Designing a minibinder against a putative cytochrome c' protein

The target was a putative cytochrome c' superfamily protein from Magnetospira sp., or possibly one domain of it. Every structure and every verdict on binding described here was computed, and none was measured.

Target sequence: MKTRLMILSTAAFFAVVQPAAQAVDPDPVGLFVGRVQAMKSMKQAMATIGGAVSKGETAEPAMFSYPVKMLNMASKRIAHVFPDGSQHPESKAKPDVWSDRAGFEKAAADAVTAAGALQAVVDSGDGSKMPEAFNGMYKACKTCHETYRIDKK

Starting binder, 92 residues: SKEEKYKREMSKILKKIIKVVKQVGDNKKLIKLIKKSSKRLLANPSEFTFEEILYLFNQVLDKLDFTDKELKNEIFKLFVELQEVYEAMKKN

Modelled complex:
């Protein structure tokens, strides 16, 4: 069936569950699901890398090539899954994502830059730089979330 | 066609994903869902069908016990490869 129908919606979010002509712009429900999955993918990549960093297991940074590629791909999607008019009542995105668009896009770009810095460390093979690069990515995520995410506490 | 080439490439990657998931843990329900969503993605590659696969990838990482770091790295690798093929197909 077609995405443009609102009904594609609720069970399709989480069950697996869509149409043809939507090579065009995604609807608000599809964007919300895309946001959630992008953030979860980044969270899982960060947990994998951070687990190794906390244990000092970074001598072979090439072992993180794919989690770091995931971070790069997901961070580049961030601004694309929050276009104008894509507010969703179940989203944890603050209105500031849209009302302070320049600030939001800067925060998203900073996350992309931090993911690129992680990639550069992996490509260099210099594992001694992994903790600093990981911390930079962590801070970029945190800074964006502090400003643009509704914190449950 | 270019689209059929990309679909064949995605199909190969999806089969490898299923193999790795089976090696990590015999979760028949999750494997059945991955197979079903794979068929939907290959029949109609779209942001929605790809995001179903993303959801299941996250479920794999949340629900399965990855004591073997190589299998966990392999899942990340396969998912990155799948997303790269999907995005290349959508650009061409």
């Amino acid at each position: 069936m077609k995405t443009r129908l609102m009904i594609l919606s609720t069970a399709a979010f989480f069950a697996v569950v869509q149409p043809a002509a939507q090579a065009v712009d995604p609807d608000p429900v599809g964007l919300f699901v895309g946001r959630v999955q992008a953030m979860k993918s980044m969270k899982q990549a960060m947990a994998t890398i951070g687990g190794a960093v906390s244990k000092g297991e970074t001598a072979e940074p090439a072992m993180f090539s794919y989690p770091v590629k995931m971070l790069n791909m997901a961070s580049k999607r961030i601004a694309h899954v929050f276009p104008d008019g894509s507010q969703h009542p179940e989203s944890k995105a603050k209105p500031d994502v849209w009302s302070d668009r320049a600030g939001f896009e800067k925060a998203a770009a900073d996350a992309v830059t931090a993911a690129g810095a992680l990639q550069a460390v992996v490509d260099s093979g210099d594992g001694s730089k992994m903790p600093e690069a990981f911390n930079g990515m962590y801070k970029a995520c945190k800074t964006c979330h502090e400003t643009y995410r509704i914190d449950k506490k | 066609s270019k689209e059929e080439k990309y679909k064949r490439e995605m199909s190969k990657i999806l089969k490898k994903i299923i193999k790795v998931v089976k090696q990590v843990g015999d979760n028949k329900k999750l494997i059945k869902l991955i197979k079903k969503s794979s068929k939907r993605l290959l029949a109609n590659p779209s942001e929605f069908t790809f995001e179903e696969i993303l959801y299941l990838f996250n479920q794999v990482l949340d629900k399965l016990d990855f004591t073997d770091k190589e299998l966990k790295n392999e899942i990340f690798k396969l998912f990155v490869e799948l997303q790269e093929v999907y995005e290349a197909m959508k650009k061409n």

The site lay mainly on two helical stretches of the target. One carried Gln37, Lys40, Ser41 and Gln44, interspersed with small glycine and alanine residues. The other carried Tyr66, Pro67, Lys69, Met70, Met73 and Arg77. The binder faced them with its third and fourth helices. Each design was made from the best one so far, the incumbent, and compared with it.

The first design carried E87R, and predicted binding was reduced. The binder's Glu87, on helix 4, had only grazed the target's Met73, and with arginine there the complex could not be modelled with confidence. The charge reversal may have been unfavorable near the target's basic residues, but so faint a contact explained little. The starting design remained the incumbent.

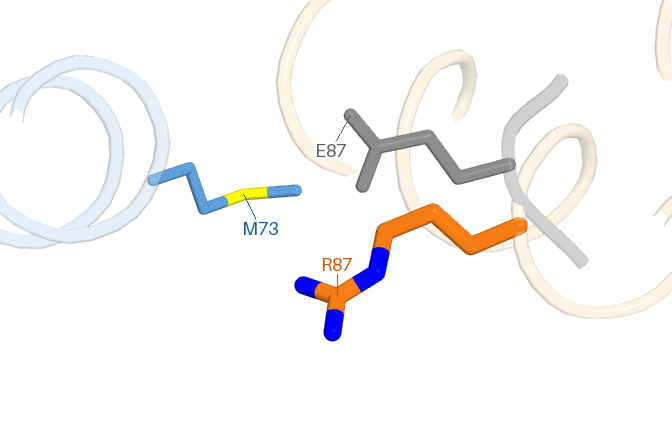
E87R near the target's Met73, with the old side chain in gray, the new one in orange and target residues in blue. The close-ups each come from a single predicted structure, whose polar contacts are dashed; the discussion ignores those that don't recur across predictions.

With V80A, also on helix 4, the binder was expected to be weaker. Val80 had rested against the target's Tyr66, Lys69 and Met70, whereas the alanine variant had no reliable placement. Alanine lacks valine's two branching methyl groups, so it probably left this largely nonpolar patch underfilled. Valine was kept.

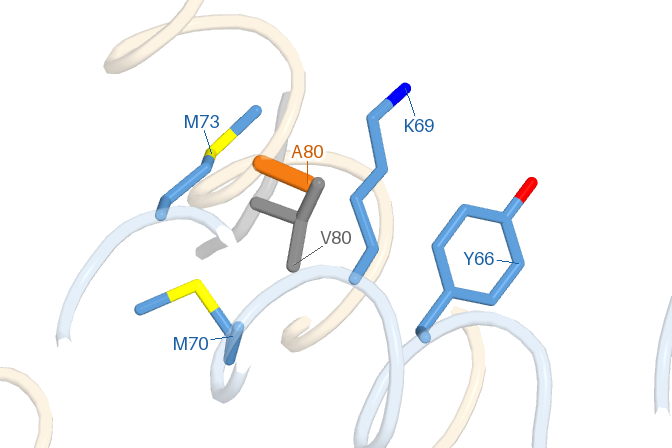
V80A with the target's Tyr66, Lys69, Met70 and Met73.

L54K, on helix 3, lowered the predicted affinity. Leu54 had lain against the target's Gln37, and with lysine no dependable binding arrangement emerged. Burying a charge without a partner is costly, which may be why lysine suited this spot less than leucine did. The mutation was dropped.

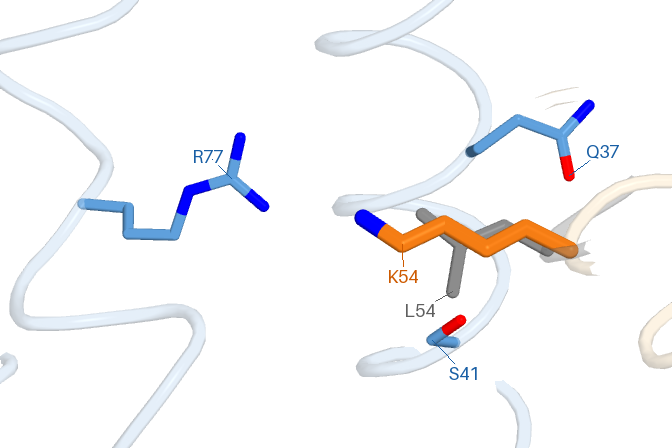
L54K with the target's Gln37, Ser41 and Arg77.

The predicted effect of E84K was negative. The binder's Glu84, on helix 4, had packed against the target's Met73, but the position of the lysine variant was uncertain. A positive charge near the target's Lys69 could have been repelled, although no salt bridge had been there to lose.

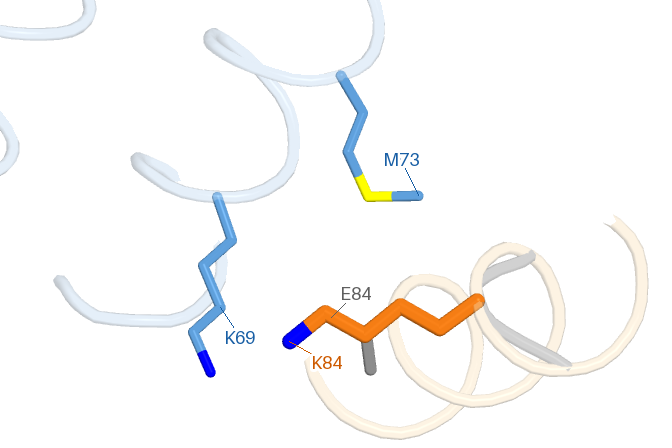
E84K, laid onto the earlier design's pose, with the target's Lys69 and Met73.

E84D was predicted to destabilize the complex, and it too gave no trustworthy pose. Aspartate keeps the negative charge but is one methylene shorter, so charge alone could not account for both results at this position. Glutamate perhaps offered the necessary reach to Met73 together with a suitable charge, and it stayed.

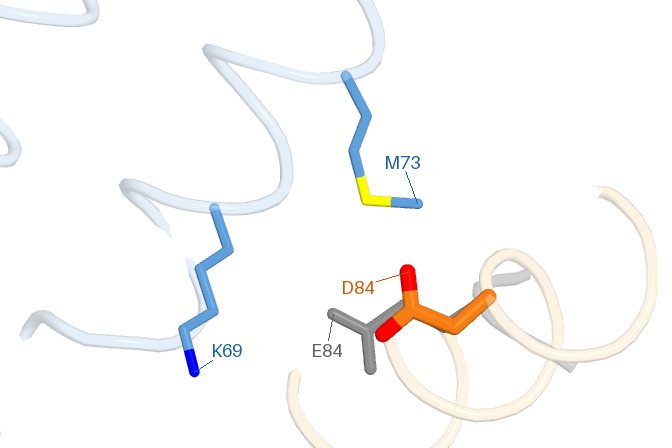
E84D with the target's Lys69 and Met73.

Y55H, on helix 3, greatly improved predicted binding. Histidine lay against the target's Gln37 just as tyrosine had, but the binder as a whole shifted. Its Phe50 now met the target's Met73 and Arg77, and its Glu51 reached Val81, while Glu84 left Met73. The smaller ring may have let the helix settle differently, since the local contact alone did not explain the gain. This design became the incumbent.

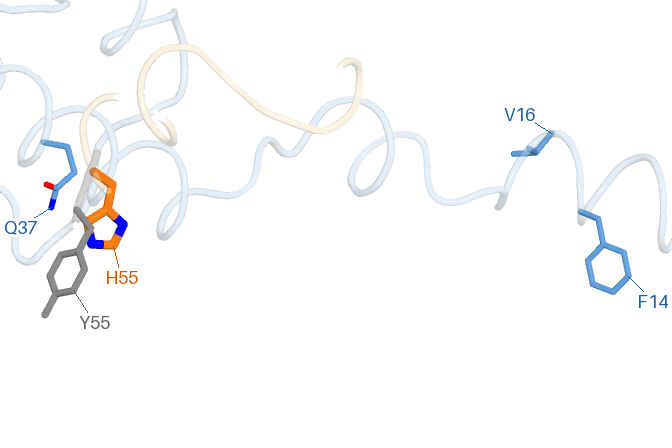
Y55H with the target's Phe14, Val16 and Gln37.

L54K, now made on the His55 background, gave a much lower predicted affinity. In the shifted pose the binder's Leu54 had sat against the target's Ala38 and Ser41, and lysine again left the complex without a credible model. Those small residues offer no counter-charge, which supported the inference that this position needed a nonpolar side chain. Leucine was retained.

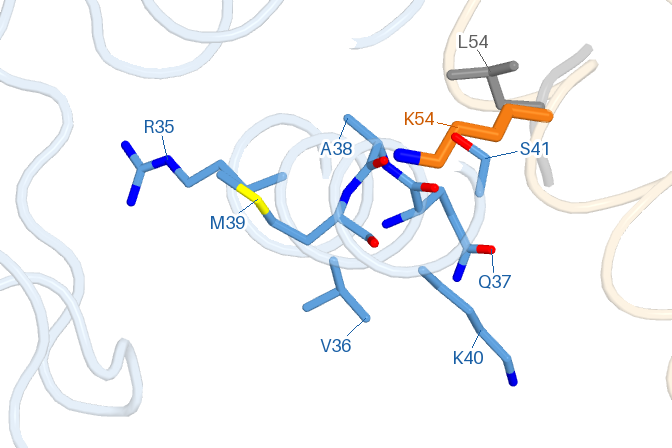
L54K, laid onto the earlier design's pose, with target residues Arg35 through Ser41.

The design with F76T was expected to be a far weaker binder. Phe76, on helix 4, had spanned both target helices, touching Ala45 and Thr48 on one and Tyr66, Pro67 and Met70 on the other. Threonine reached only Tyr66. The binder's Phe50 picked up Ala74, but its Leu54, Phe57 and Asn58 each lost a contact with the target's Ser41. The large ring apparently filled a space that a small polar residue could not, and helped to seat helix 3 as well. It was kept.

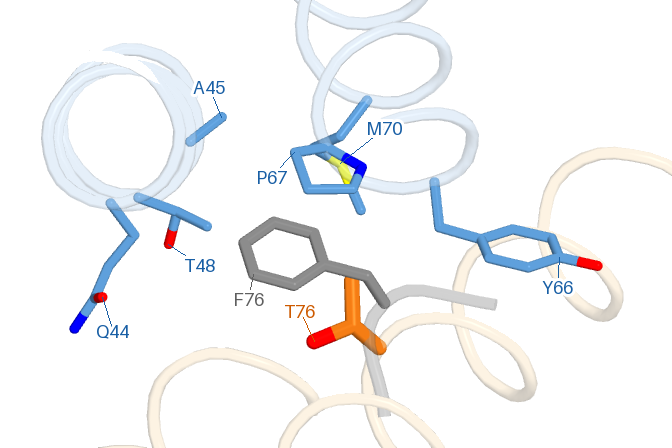
F76T with the target's Gln44, Ala45, Thr48, Tyr66, Pro67 and Met70.

N58L had a strongly negative predicted effect. Asn58, on helix 3, had hydrogen-bonded to the side chain of the target's Gln37 and to the backbone of Gln37 and Ser41. Leucine is similar in size but cannot form such bonds with its side chain, and it merely leaned on Gln37 and Lys40. The pose moved, and the binder's Asp62 lost its salt bridge to Lys40 and its hydrogen bond to Gln44. New contacts, including a hydrogen bond from His55 to Gln37, evidently did not compensate, so the incumbent stood.

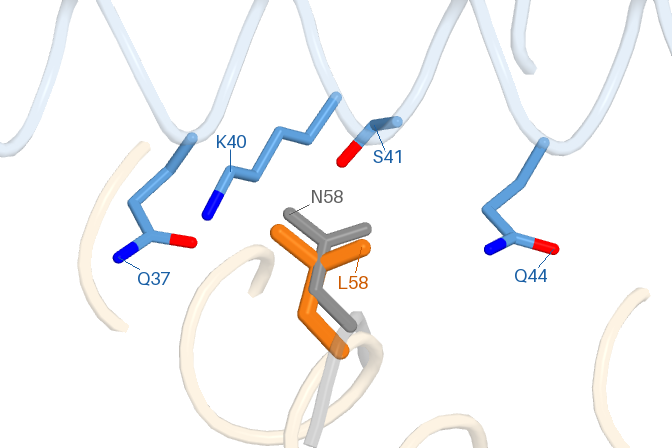
N58L with the target's Gln37, Lys40, Ser41 and Gln44.

F79W, on helix 4, reduced predicted binding. Phe79 had only brushed the target's Met70, whereas tryptophan packed against both Met70 and Met73. However, the binder's Val80 lost those same methionines, and Phe57 lost Ser41, although Phe50 gained Ala74. The larger ring seems to have displaced existing packing more than it added to it, and it was not carried forward.

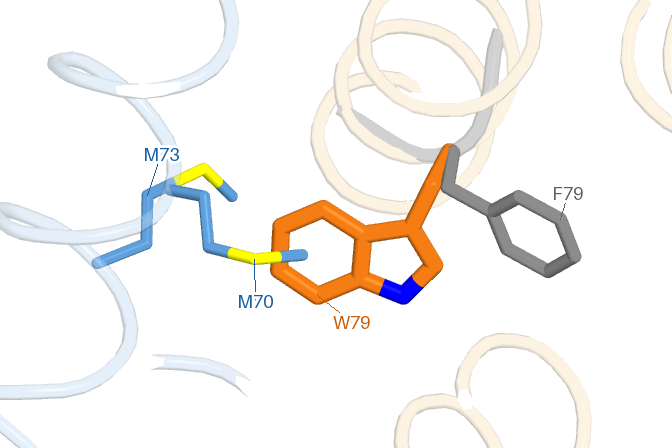
F79W with the target's Met70 and Met73.

For N58I the predicted affinity was lower, though by less than for leucine. Isoleucine touched the target's Gln37, Lys40 and Ser41 but made none of asparagine's hydrogen bonds, and the bond from the binder's Asp62 to Gln44 again disappeared. Two new links may have softened the loss: a hydrogen bond from the binder's Lys72 to Gln44, and a salt bridge from its Glu84 to the target's Lys69. Both substitutions suggested that position 58 needed its polar amide, and asparagine stayed.

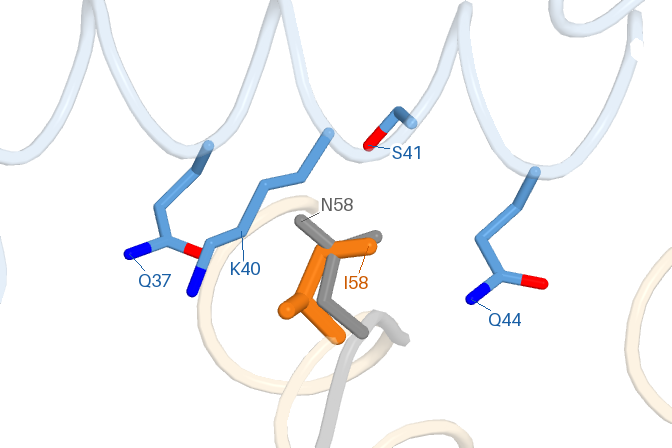
N58I with the target's Gln37, Lys40, Ser41 and Gln44.

E81A left predicted binding essentially unchanged. The binder's Glu81, on helix 4, had only skimmed the target's Tyr66, and alanine made no consistent contact. This side chain therefore seemed to contribute little, and the incumbent was not replaced.

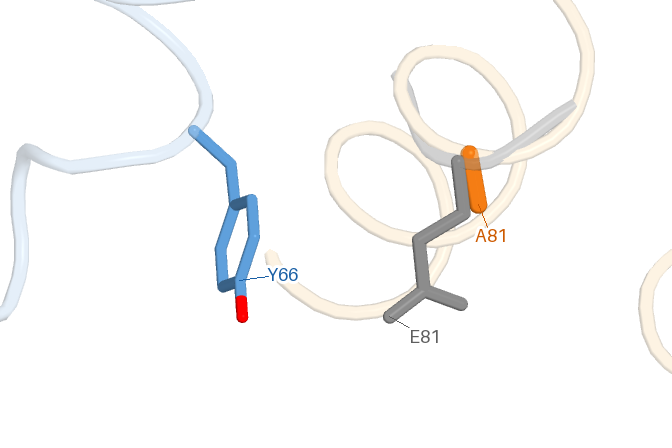
E81A with the target's Tyr66.

L54F was predicted to stabilize the complex. Where leucine had touched the target's Ala38 and Ser41, phenylalanine also reached Gln37, Met70, Met73, Ala74 and Arg77, bridging the two helices. The pose adjusted, bringing the binder's Phe48 onto the target's Gly30 and Leu31 and its Phe57 onto Gln44, while Phe50 left Met73. The flat ring probably filled a hollow, floored by alanines, that leucine had only partly occupied. The L54F/Y55H design became the incumbent.

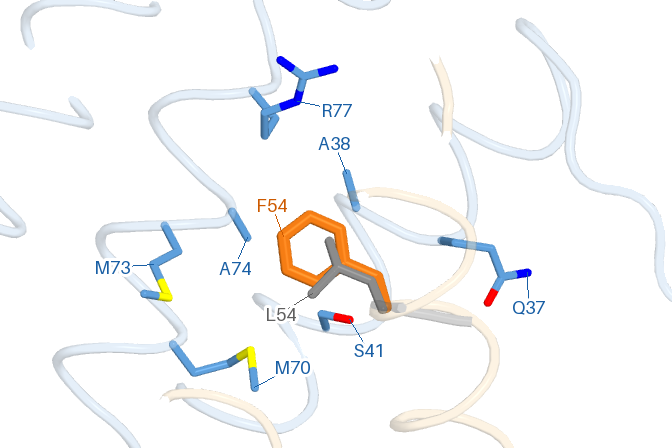
L54F with the target's Gln37, Ala38, Ser41, Met70, Met73, Ala74 and Arg77.

With E47R, in the loop before helix 3, predicted binding was sharply reduced. The binder's Glu47 had been at the fringe of the target's Arg77, whereas arginine lay loosely by Ala23 and Asp25. The binder shifted, and its Phe48, Glu51 and Asn58 lost their packing on Leu31, Val81 and Ser41, respectively. Repulsion from Arg77 was a plausible cause, because charges act even without close contact. Glutamate was kept.

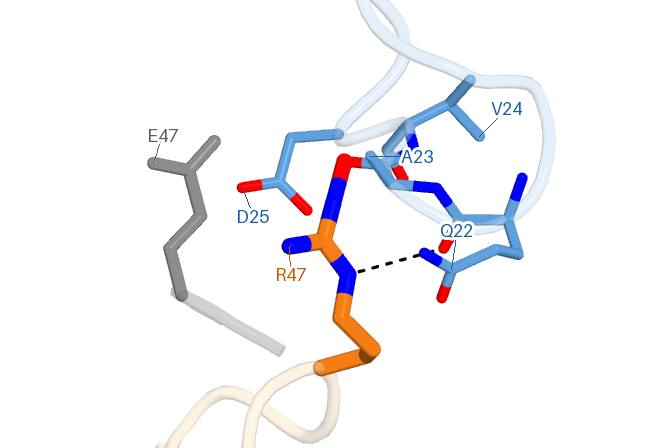
E47R, with the old binder laid onto the new pose, beside the target's Gln22, Ala23, Val24 and Asp25.

H55Y restored the original tyrosine, and the predicted effect was about neutral. His55 had touched the target's Val29 and Gln37. Tyrosine kept only Gln37, and the binder's Phe48 came away from Gly30 and Leu31. Histidine's large earlier advantage thus depended on context, perhaps because Phe54 could now seat the helix with either neighbor. The incumbent kept His55.

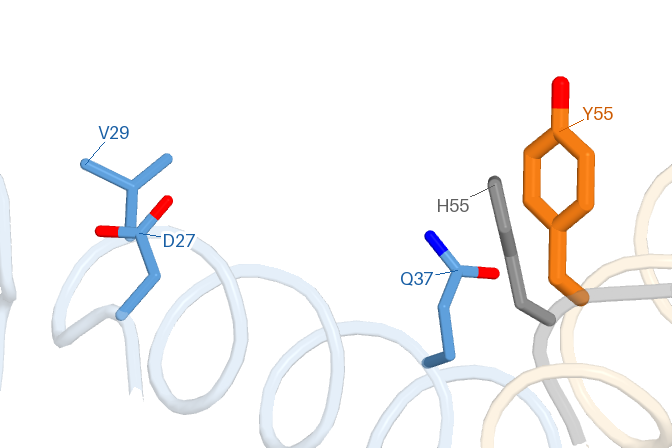
H55Y with the target's Asp27, Val29 and Gln37.

F54W was predicted to destabilize the complex substantially. Tryptophan preserved phenylalanine's contacts with the target's Gln37, Ala38, Ser41, Ala74 and Arg77 but lost Met70 and Met73. The binder's Phe48 also left Gly30 and Leu31, and its Glu51 left Val81. The double ring was probably too bulky to sit properly in the hollow, and the mutation was discarded.

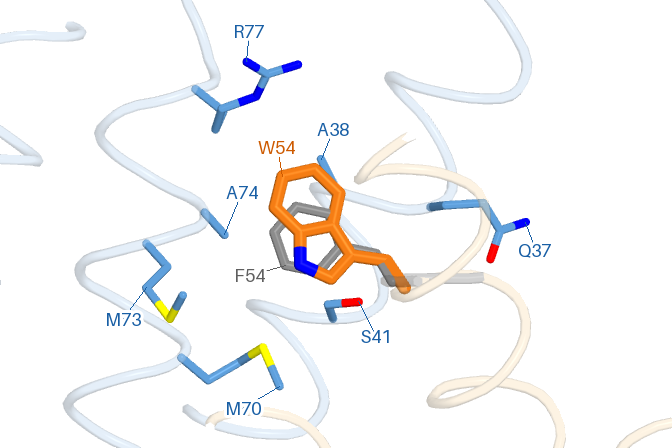
F54W with the target's Gln37, Ala38, Ser41, Met70, Met73, Ala74 and Arg77.

The best design overall was L54F/Y55H. It had a confidently modelled interface and was expected to be a much stronger binder than the starting design.

Final binder: SKEEKYKREMSKILKKIIKVVKQVGDNKKLIKLIKKSSKRLLANPSEFTFEEIFHLFNQVLDKLDFTDKELKNEIFKLFVELQEVYEAMKKN

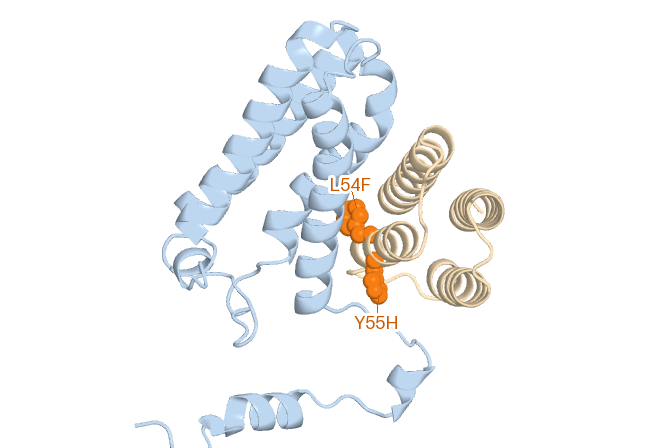
The whole final complex, with the target in pale blue, the binder in pale orange and the side chains changed by L54F/Y55H as orange spheres.

The predictions favored a binder that filled the space between the target's two helices with well-fitted nonpolar side chains: phenylalanine at binder positions 54 and 76, and valine at 80 against Tyr66 and the methionines. Along the polar edge they favored Asn58, hydrogen-bonded to the target's Gln37 and Ser41. Glutamate was preferred at 47, 84 and 87, although the reasons were less certain. Histidine at 55 helped greatly alongside Leu54 but was interchangeable with tyrosine alongside Phe54, and position 81 tolerated alanine. Salt bridges from the binder's Glu51 to Arg77, Asp62 to Lys40 and Lys69 to Glu57 completed the modelled interface, though these positions were never mutated.

The changes to avoid, by the same predictions, were a positive charge at 47, 54, 84 or 87, a smaller side chain at 76, 80 or 84, a nonpolar replacement for Asn58, and the extra bulk of tryptophan at 54 or 79.